Scientist: The target is a polyketide synthase dehydratase domain-containing protein from Streptomyces clavuligerus.

Target sequence: GTPSPPPSPTVDPAVWPPAGAEPVAVDGVYERFAAAGFVYGPAFQGLTAVWRHGTDICAEARLPGEQQPDAVRYGLHPALLDSVLHSLAFGVLDDSEQDWLPFTWTGVRLHAVGASALRLRMTPTARNAVALTVTDPTGRPVASARSLVLRPVTPDRVHAAARGVGHG

Starting minibinder: MKIKIKVDGEEYDIEVDEDGNLDLVKPFGPITKKVLKKVLKKAREEAEKNGLSEHEKEKLLRTLELILPPQ

Modelled complex:
Amino acid sequence: GTPSPPPSPTVDPAVWPPAGAEPVAVDGVYERFAAAGFVYGPAFQGLTAVWRHGTDICAEARLPGEQQPDAVRYGLHPALLDSVLHSLAFGVLDDSEQDWLPFTWTGVRLHAVGASALRLRMTPTARNAVALTVTDPTGRPVASARSLVLRPVTPDRVHAAARGVGHG
Amino acid sequence: MKIKIKVDGEEYDIEVDEDGNLDLVKPFGPITKKVLKKVLKKAREEAEKNGLSEHEKEKLLRTLELILPPQ
């Protein structure tokens, strides 16, 4: 056999967003999510920028000021990862109205801890799966996933998730 | 290394390879902080049984916290 191909390059800190990336408006995105039934608390409304670059989506997210002191307590703050994954709504998989929930994580690696802001490159790998490369604002690696397989949300799963607690 | 953890009737299938990459098949639905603590405790116990170093155990637990956020 031959050696495996070289890995795709990470994003150069001097080149962000990638050359040729086209910005996508994010104003009002959380209001549109709420109108579709997805209400995010303030800590989870951290998506600040999205670009389309070919079939990829690039995004930025930042913890709100009140949450930033908490970043050092986590490897990667869950609200920050969740916020940058809101970029899934910008058509990387398809333009259906389906909402997606993480199901299977493959090849997850954590490279750095305590980040309070992120850059994400999201690359489709299948109809319902993406690869993730996450860096900080200086371009240093933070986390990666070779594949995140997503499941569409069904009416039963939406109902259970939306209600949350108290059912016996 | 393969770890199967059962907490309150839910199963978590975790695999960690030689390079420290983690695979997880997540139970469908949200988890609580109490459940997360139990999952992390059991994951540390299984990692110790499998001879993981302190660095490897810490990386495992931080990665699980990232991809299993509590409600």

Colleague: The structures and binding effects are all model predictions, so experiments might show something different.

Scientist: What does D19N do, in the loop before the binder's third strand?

Colleague: It is predicted to diminish binding sharply. The backbone of D19 hydrogen bonds to the target's R109, and the mutant has no reliable binding pose. Asparagine could offer the same backbone, so the missing negative charge near that arginine may be the cause.

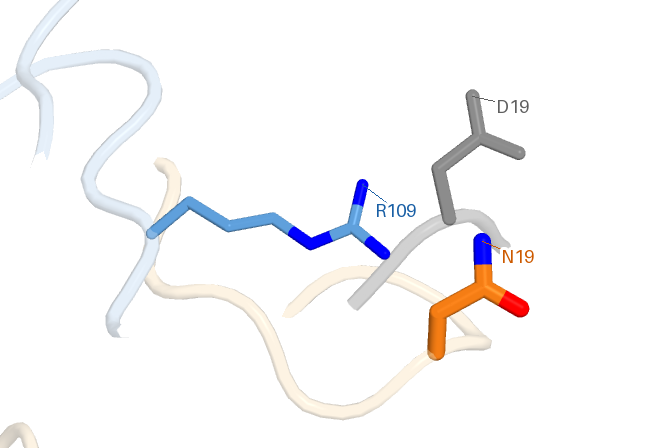
D19N beside target R109, with the old side chain gray, the new one orange and target residues blue, as in the other close-ups. The close-ups each come from a single predicted structure, whose polar contacts are dashed; the discussion ignores those that don't recur across predictions.

Scientist: And L22M, within that strand?

Colleague: Predicted binding is reduced. Either residue pairs its backbone with target G107 and V108, but farther along, binder K26 loses its backbone hydrogen bond with target F103. The more flexible methionine may seat the strand less well against the target's.

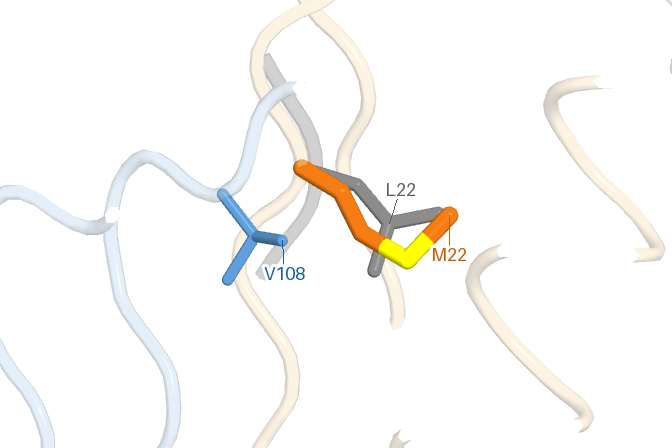
L22M with target V108.

Scientist: How about L24M/Q71K, in the same strand and at the binder's C-terminus?

Colleague: That is a large predicted loss. L24 pairs its backbone with target W105, while Q71 only grazes target G164 and V165. The mutant cannot be placed with confidence. Disturbing the paired strand seems the likelier cause, but the two replacements are not separated.

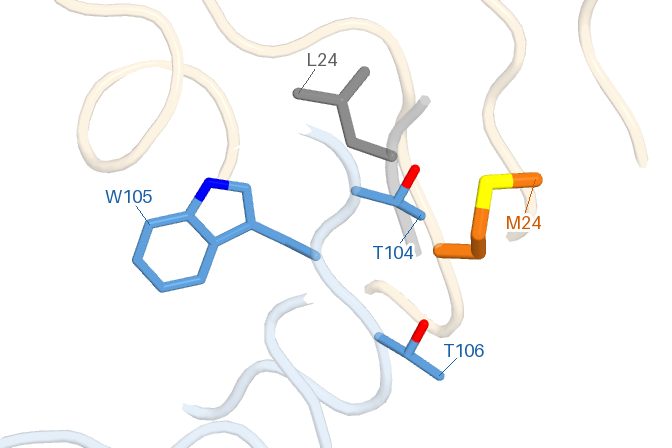
L24M with target T104, W105 and T106.

Scientist: What happens with F28G, in the loop after the strand?

Colleague: Predicted affinity rises, and this mutant becomes the incumbent. F28 rests against target L101 and R157, whereas glycine makes no lasting contact. The binder shifts, with its D23 and V25 forming backbone pairs with target G107 and W105, and its D17 a salt bridge with target R109. Some contacts of binder N21 and D23 disappear. Removing the ring and loosening the loop may let the strand settle better.

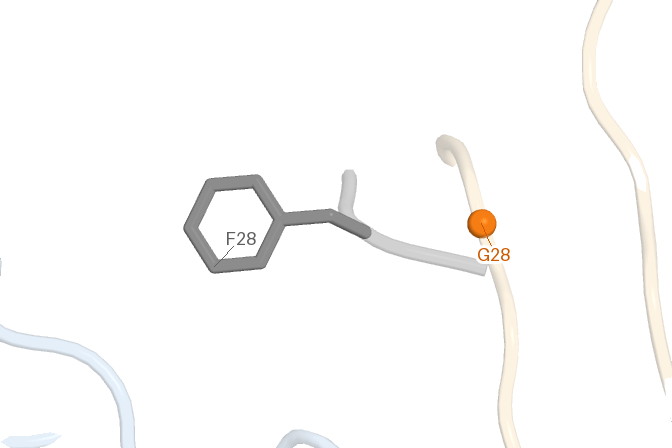
F28G, with no target residue near enough to be drawn.

Scientist: What about L22I/V25W, both in the binder's strand?

Colleague: The mutant is predicted to bind far more weakly. In the incumbent, L22 hydrogen bonds to target G107, V108 and R109, and V25 pairs with target W105. Afterward no dependable pose emerges. Branching next to the backbone at 22, the bulky indole at 25, or both could disrupt that pairing.

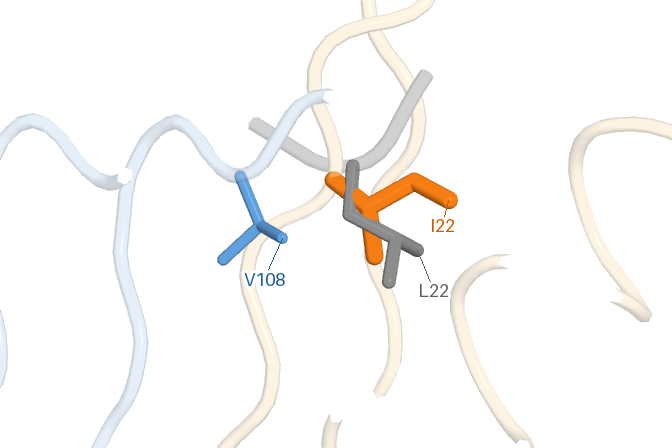
L22I with target V108.

Scientist: And K59F, in the binder's second helix?

Colleague: Predicted affinity falls steeply. Lysine and phenylalanine both just brush target L110, so the ring gains little. The binder moves, losing the D17 salt bridge and the backbone pairs at D23 and V25, while its D19, N21 and D23 make other contacts with target R109 and G107. The ring may fit poorly, though these contacts do not settle the cause.

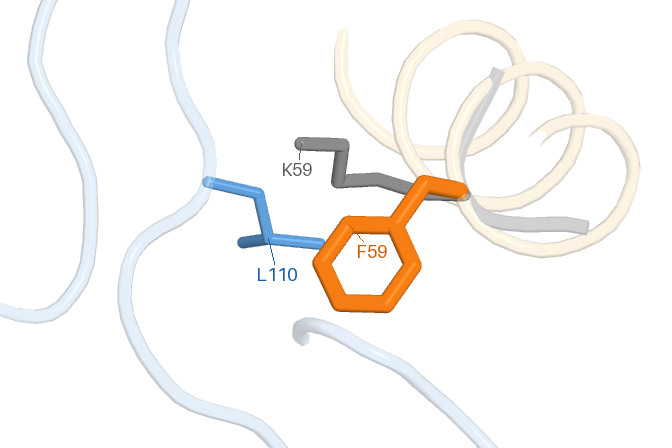
K59F with target L110.

Scientist: How does V25R fare in the strand?

Colleague: It is predicted to diminish binding greatly. Valine's backbone pairing with target W105 gives way to a glancing contact between arginine and target T104. As the pose shifts, binder D23, K26 and P27 also lose contacts with target G107, T104 and F103, respectively. Compact, strand-favoring valine probably supports the pairing better than a long, charged side chain.

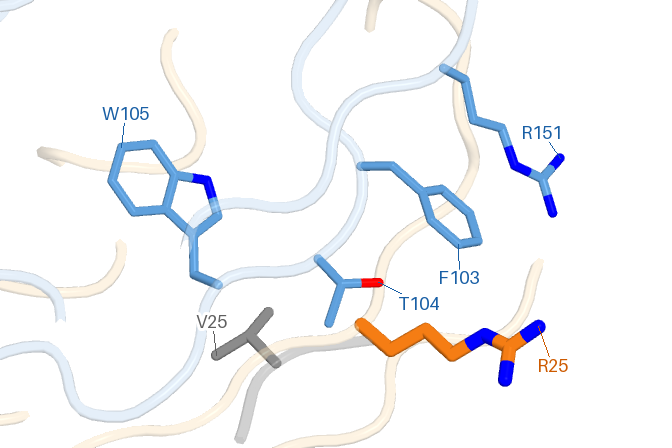
V25R with target F103, T104, W105 and R151.

Scientist: What of P27A/I67S, in the loop after the strand and in the second helix?

Colleague: Predicted binding is greatly reduced. P27 lies against target F103, and I67 against target W105 and V108, but the mutant has no trustworthy pose. Alanine gives up proline's rigidity, and serine puts a small polar group on a hydrophobic surface. Either could be responsible.

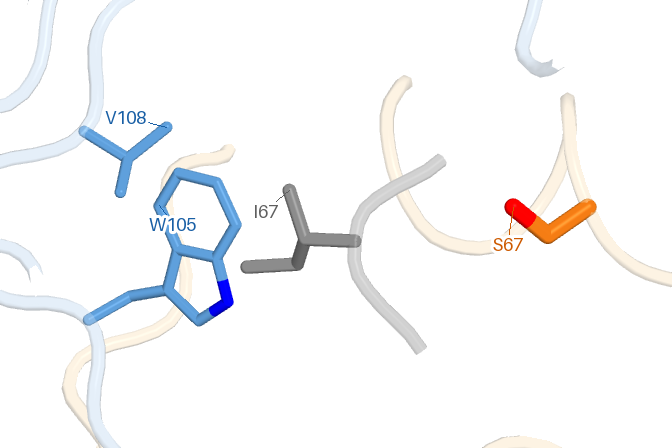
I67S with target W105 and V108.

Scientist: And P27D alone?

Colleague: The predicted loss is large. Proline's contact with target F103 goes, and aspartate finds no stable partner. The binder also loses its D17 salt bridge and the backbone pairs at D23 and V25. A rigid, nonpolar residue seems to suit this aromatic neighbor and may steady the end of the strand.

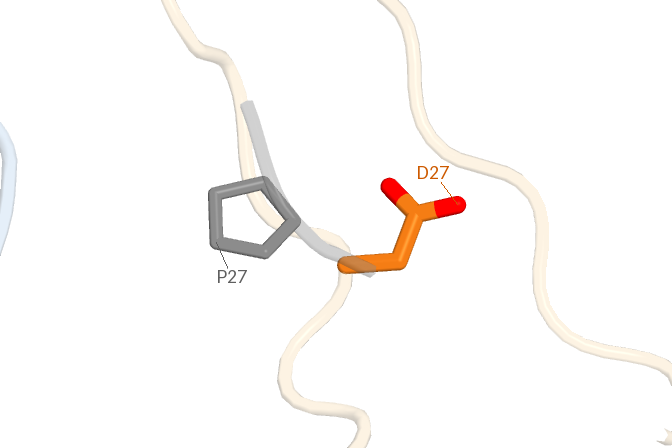
P27D, with no target residue within drawing range.

Scientist: What does K59I do in the second helix?

Colleague: It is predicted to boost binding, so the incumbent now carries F28G/K59I. Isoleucine lightly touches target V113 as well as L110. The pose shifts, with binder D19 regaining its hydrogen bond to target R109 and D17 losing its salt bridge. Much the same exchange occurs with phenylalanine, so it cannot explain the gain. Losing a positive charge near R109 may help, provided the hydrophobic replacement is compact enough.

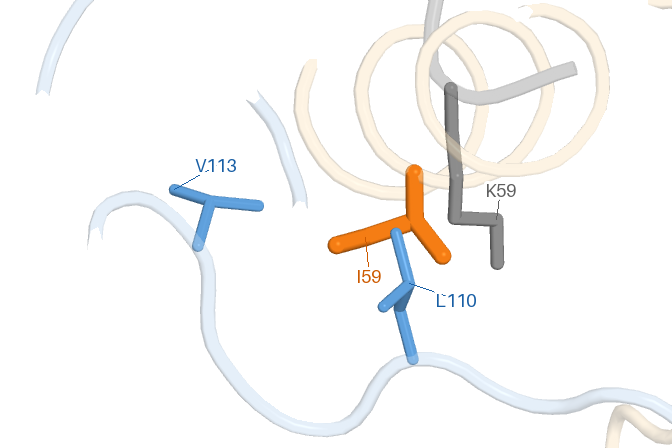
K59I with target L110 and V113.

Scientist: How about N21E, early in the strand?

Colleague: This mutant is predicted to bind much more weakly. Glutamate keeps asparagine's contact with target G107, adds one with R109 and forms a salt bridge with target R146. However, binder D23 loses its own salt bridge to R146, and the pose shifts. The two acids may compete for one arginine, but the contacts hardly explain so large a drop.

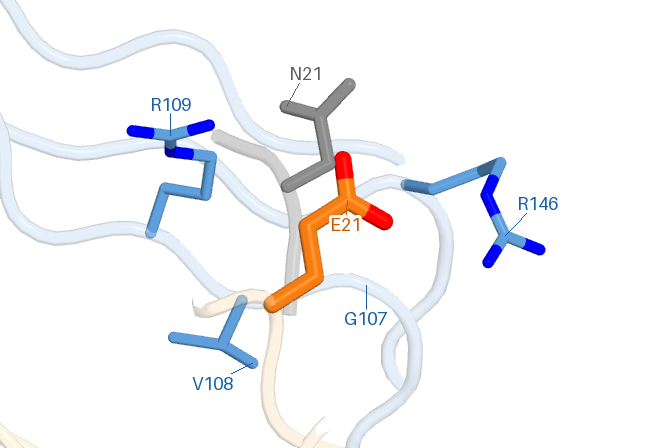
N21E with target G107, V108, R109 and R146.

Scientist: And P30R, in the loop after the strand?

Colleague: Predicted affinity falls substantially. Neither residue holds a contact with the target, yet the binder shifts, parting its D23 from target R146 and its I67 from target V108. The effect looks indirect, perhaps because proline helps shape the loop.

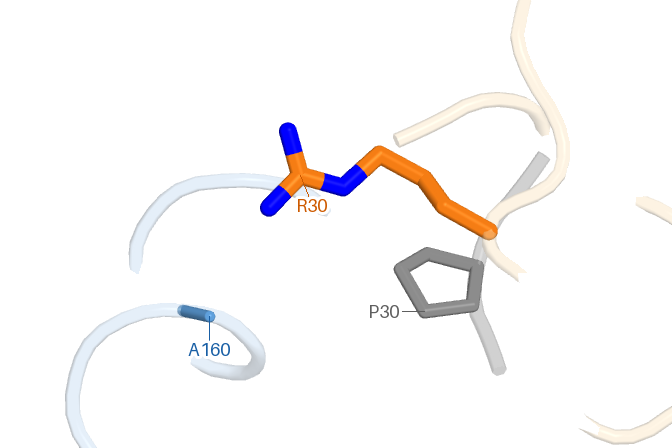
P30R with target A160.

Scientist: What happens with L66A/I67V, in the second helix?

Colleague: That gives a predicted loss. Alanine keeps leucine's contact with target L76, while valine retains target W105 but no longer reaches V108. In the shifted pose, binder L24 pairs with W105 and D23 loses its salt bridge. Shrinking two neighbors may leave this hydrophobic patch underfilled, though neither can be singled out.

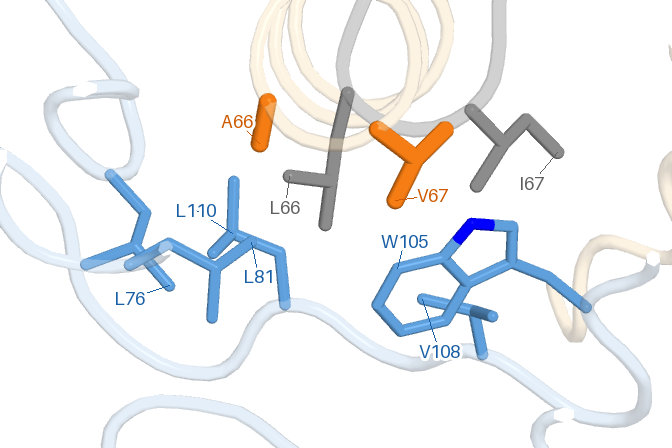
L66A/I67V with target L76, L81, W105, V108 and L110.

Scientist: And N21Q/R62T, in the strand and the second helix?

Colleague: Predicted binding is strongly reduced. Glutamine adds a contact with target R109 and a hydrogen bond to target R146, which binder D23 again releases. R62 hydrogen bonds to the backbone of target R73 and lies against Y74, G75 and V113, whereas threonine contacts only G75 and L110. Arginine's lost reach could matter, but so could the longer side chain at 21, as in N21E.

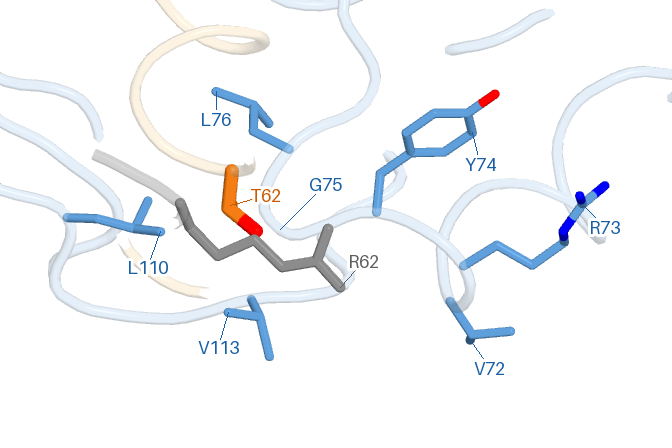
R62T with target V72, R73, Y74, G75, L76, L110 and V113.

Scientist: What about K26L/P70V, just past the strand and in the binder's tail?

Colleague: The pair is predicted to bind more tightly and joins the incumbent. K26 has no persistent contact at this stage, but leucine nestles against target P102, F103 and W105 and pairs its backbone with F103. V70 merely grazes target R163, where proline had no steady contact. The binder shifts, its L24 pairing with W105 and its V25 meeting F103. Leucine on that nonpolar patch is the likelier contributor, although it is not tested alone.

Scientist: Does binder D23 keep its salt bridge with target R146?

Colleague: No, so losing that bridge cannot by itself account for the earlier predicted losses.

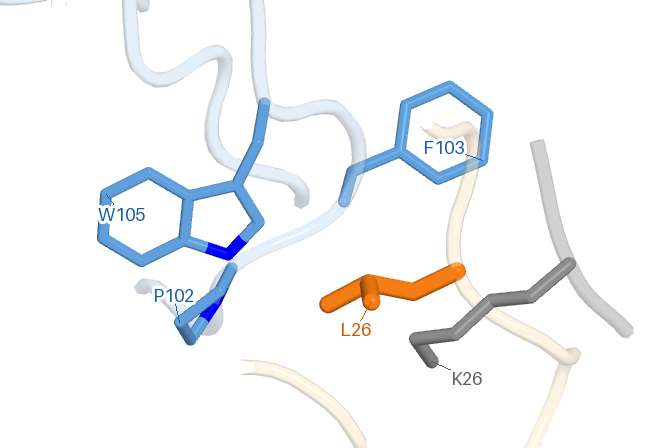
K26L with target P102, F103 and W105.

Scientist: What does P30R do in this background?

Colleague: It is predicted to diminish binding. Proline now rests on target A160, and arginine trades that for a salt bridge with target D82. Meanwhile the backbones of binder L66 and L68 lose their hydrogen bonds to target R163. In both backgrounds, proline's hold on the loop may be worth more than anything arginine offers.

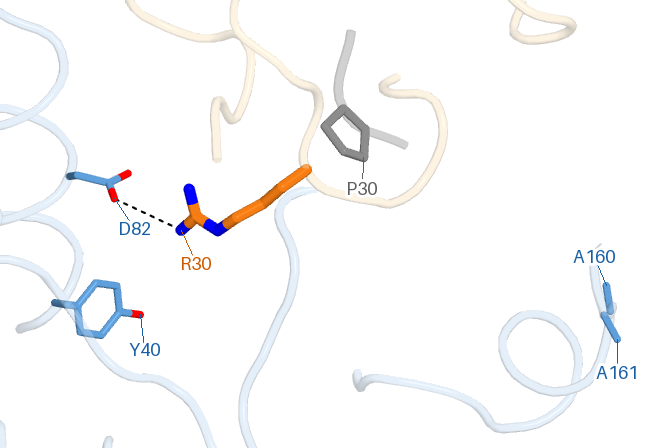
P30R with target Y40, D82, A160 and A161.

Scientist: And L66A without the replacement at 67?

Colleague: Predicted binding is improved, and the incumbent takes on A66. Leucine contacts target L76 and L81, and its backbone hydrogen bonds to target R163. Alanine keeps only L76, so the contacts do not explain the gain. A small, helix-favoring residue may simply sit more easily here. That casts suspicion on I67V in the earlier pair, but the background differs too.

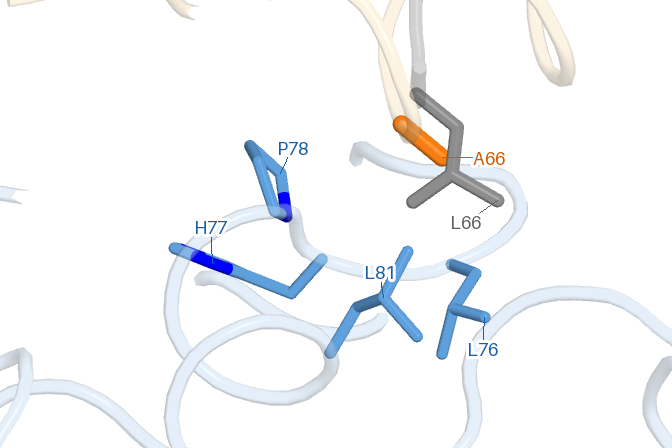
L66A with target L76, H77, P78 and L81.

Scientist: How about A66P at that helix position?

Colleague: Predicted affinity falls. Proline keeps target L76, adds P78 and restores the backbone hydrogen bond to target R163, but binder R62 loses its hydrogen bond to the backbone of target Y74. Proline lacks the amide hydrogen a helix needs and may distort the turn connecting it to R62.

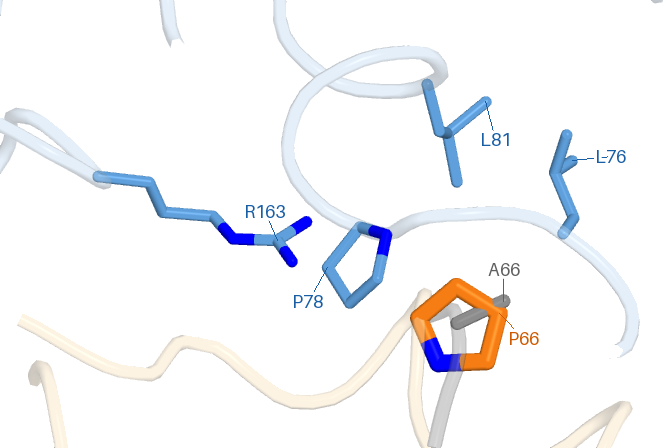
A66P with target L76, P78, L81 and R163.

Scientist: Which design comes out best overall?

Colleague: The one carrying K26L/F28G/K59I/L66A/P70V. It is predicted to bind far more tightly than the starting design, with a confidently modelled interface.

Its sequence is: MKIKIKVDGEEYDIEVDEDGNLDLVLPGGPITKKVLKKVLKKAREEAEKNGLSEHEKEILLRTLEAILPVQ

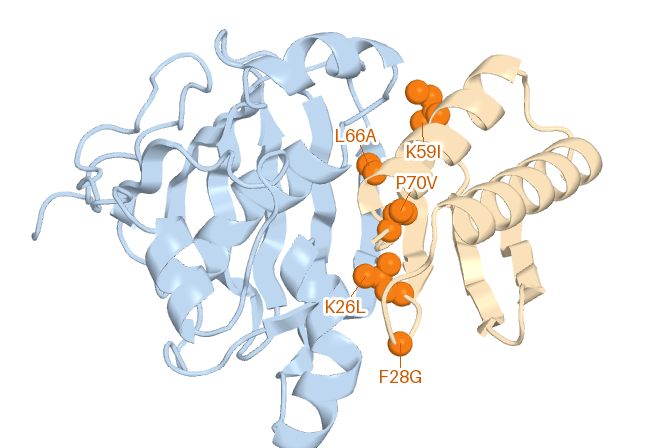
The final complex, with the target pale blue, the binder pale orange and side chains that differ from the start shown as orange spheres.

Scientist: So what does this target want from a binder?

Colleague: The predictions favor a strand that pairs with the target's stretch from F103 to V108, through the backbones of binder L22, L24 and L26. Around that pairing they favor acidic D19 near target R109, short N21, compact V25, and leucine at both 22 and 26, the latter covering target P102, F103 and W105. The following loop does best with glycine at 28 and prolines at 27 and 30.

The binder's second helix supplies the other contact surface. The favored arrangement has a compact hydrophobic residue at 59, R62 reaching the backbone of target Y74, E65 against that tyrosine, T63 on target V108, small A66 on target L76 and I67 on target W105. The preferences at 24, 26, 62 and 67 rest on paired replacements, and 63 and 65 are never varied.

The predictions argue against long side chains at 21 and 25, charged replacements for the loop prolines, an aromatic ring at 59 and proline at 66. They also warn against judging a replacement by its own new contacts, since an added salt bridge can come with a predicted loss, while trimming a side chain can bring a predicted gain.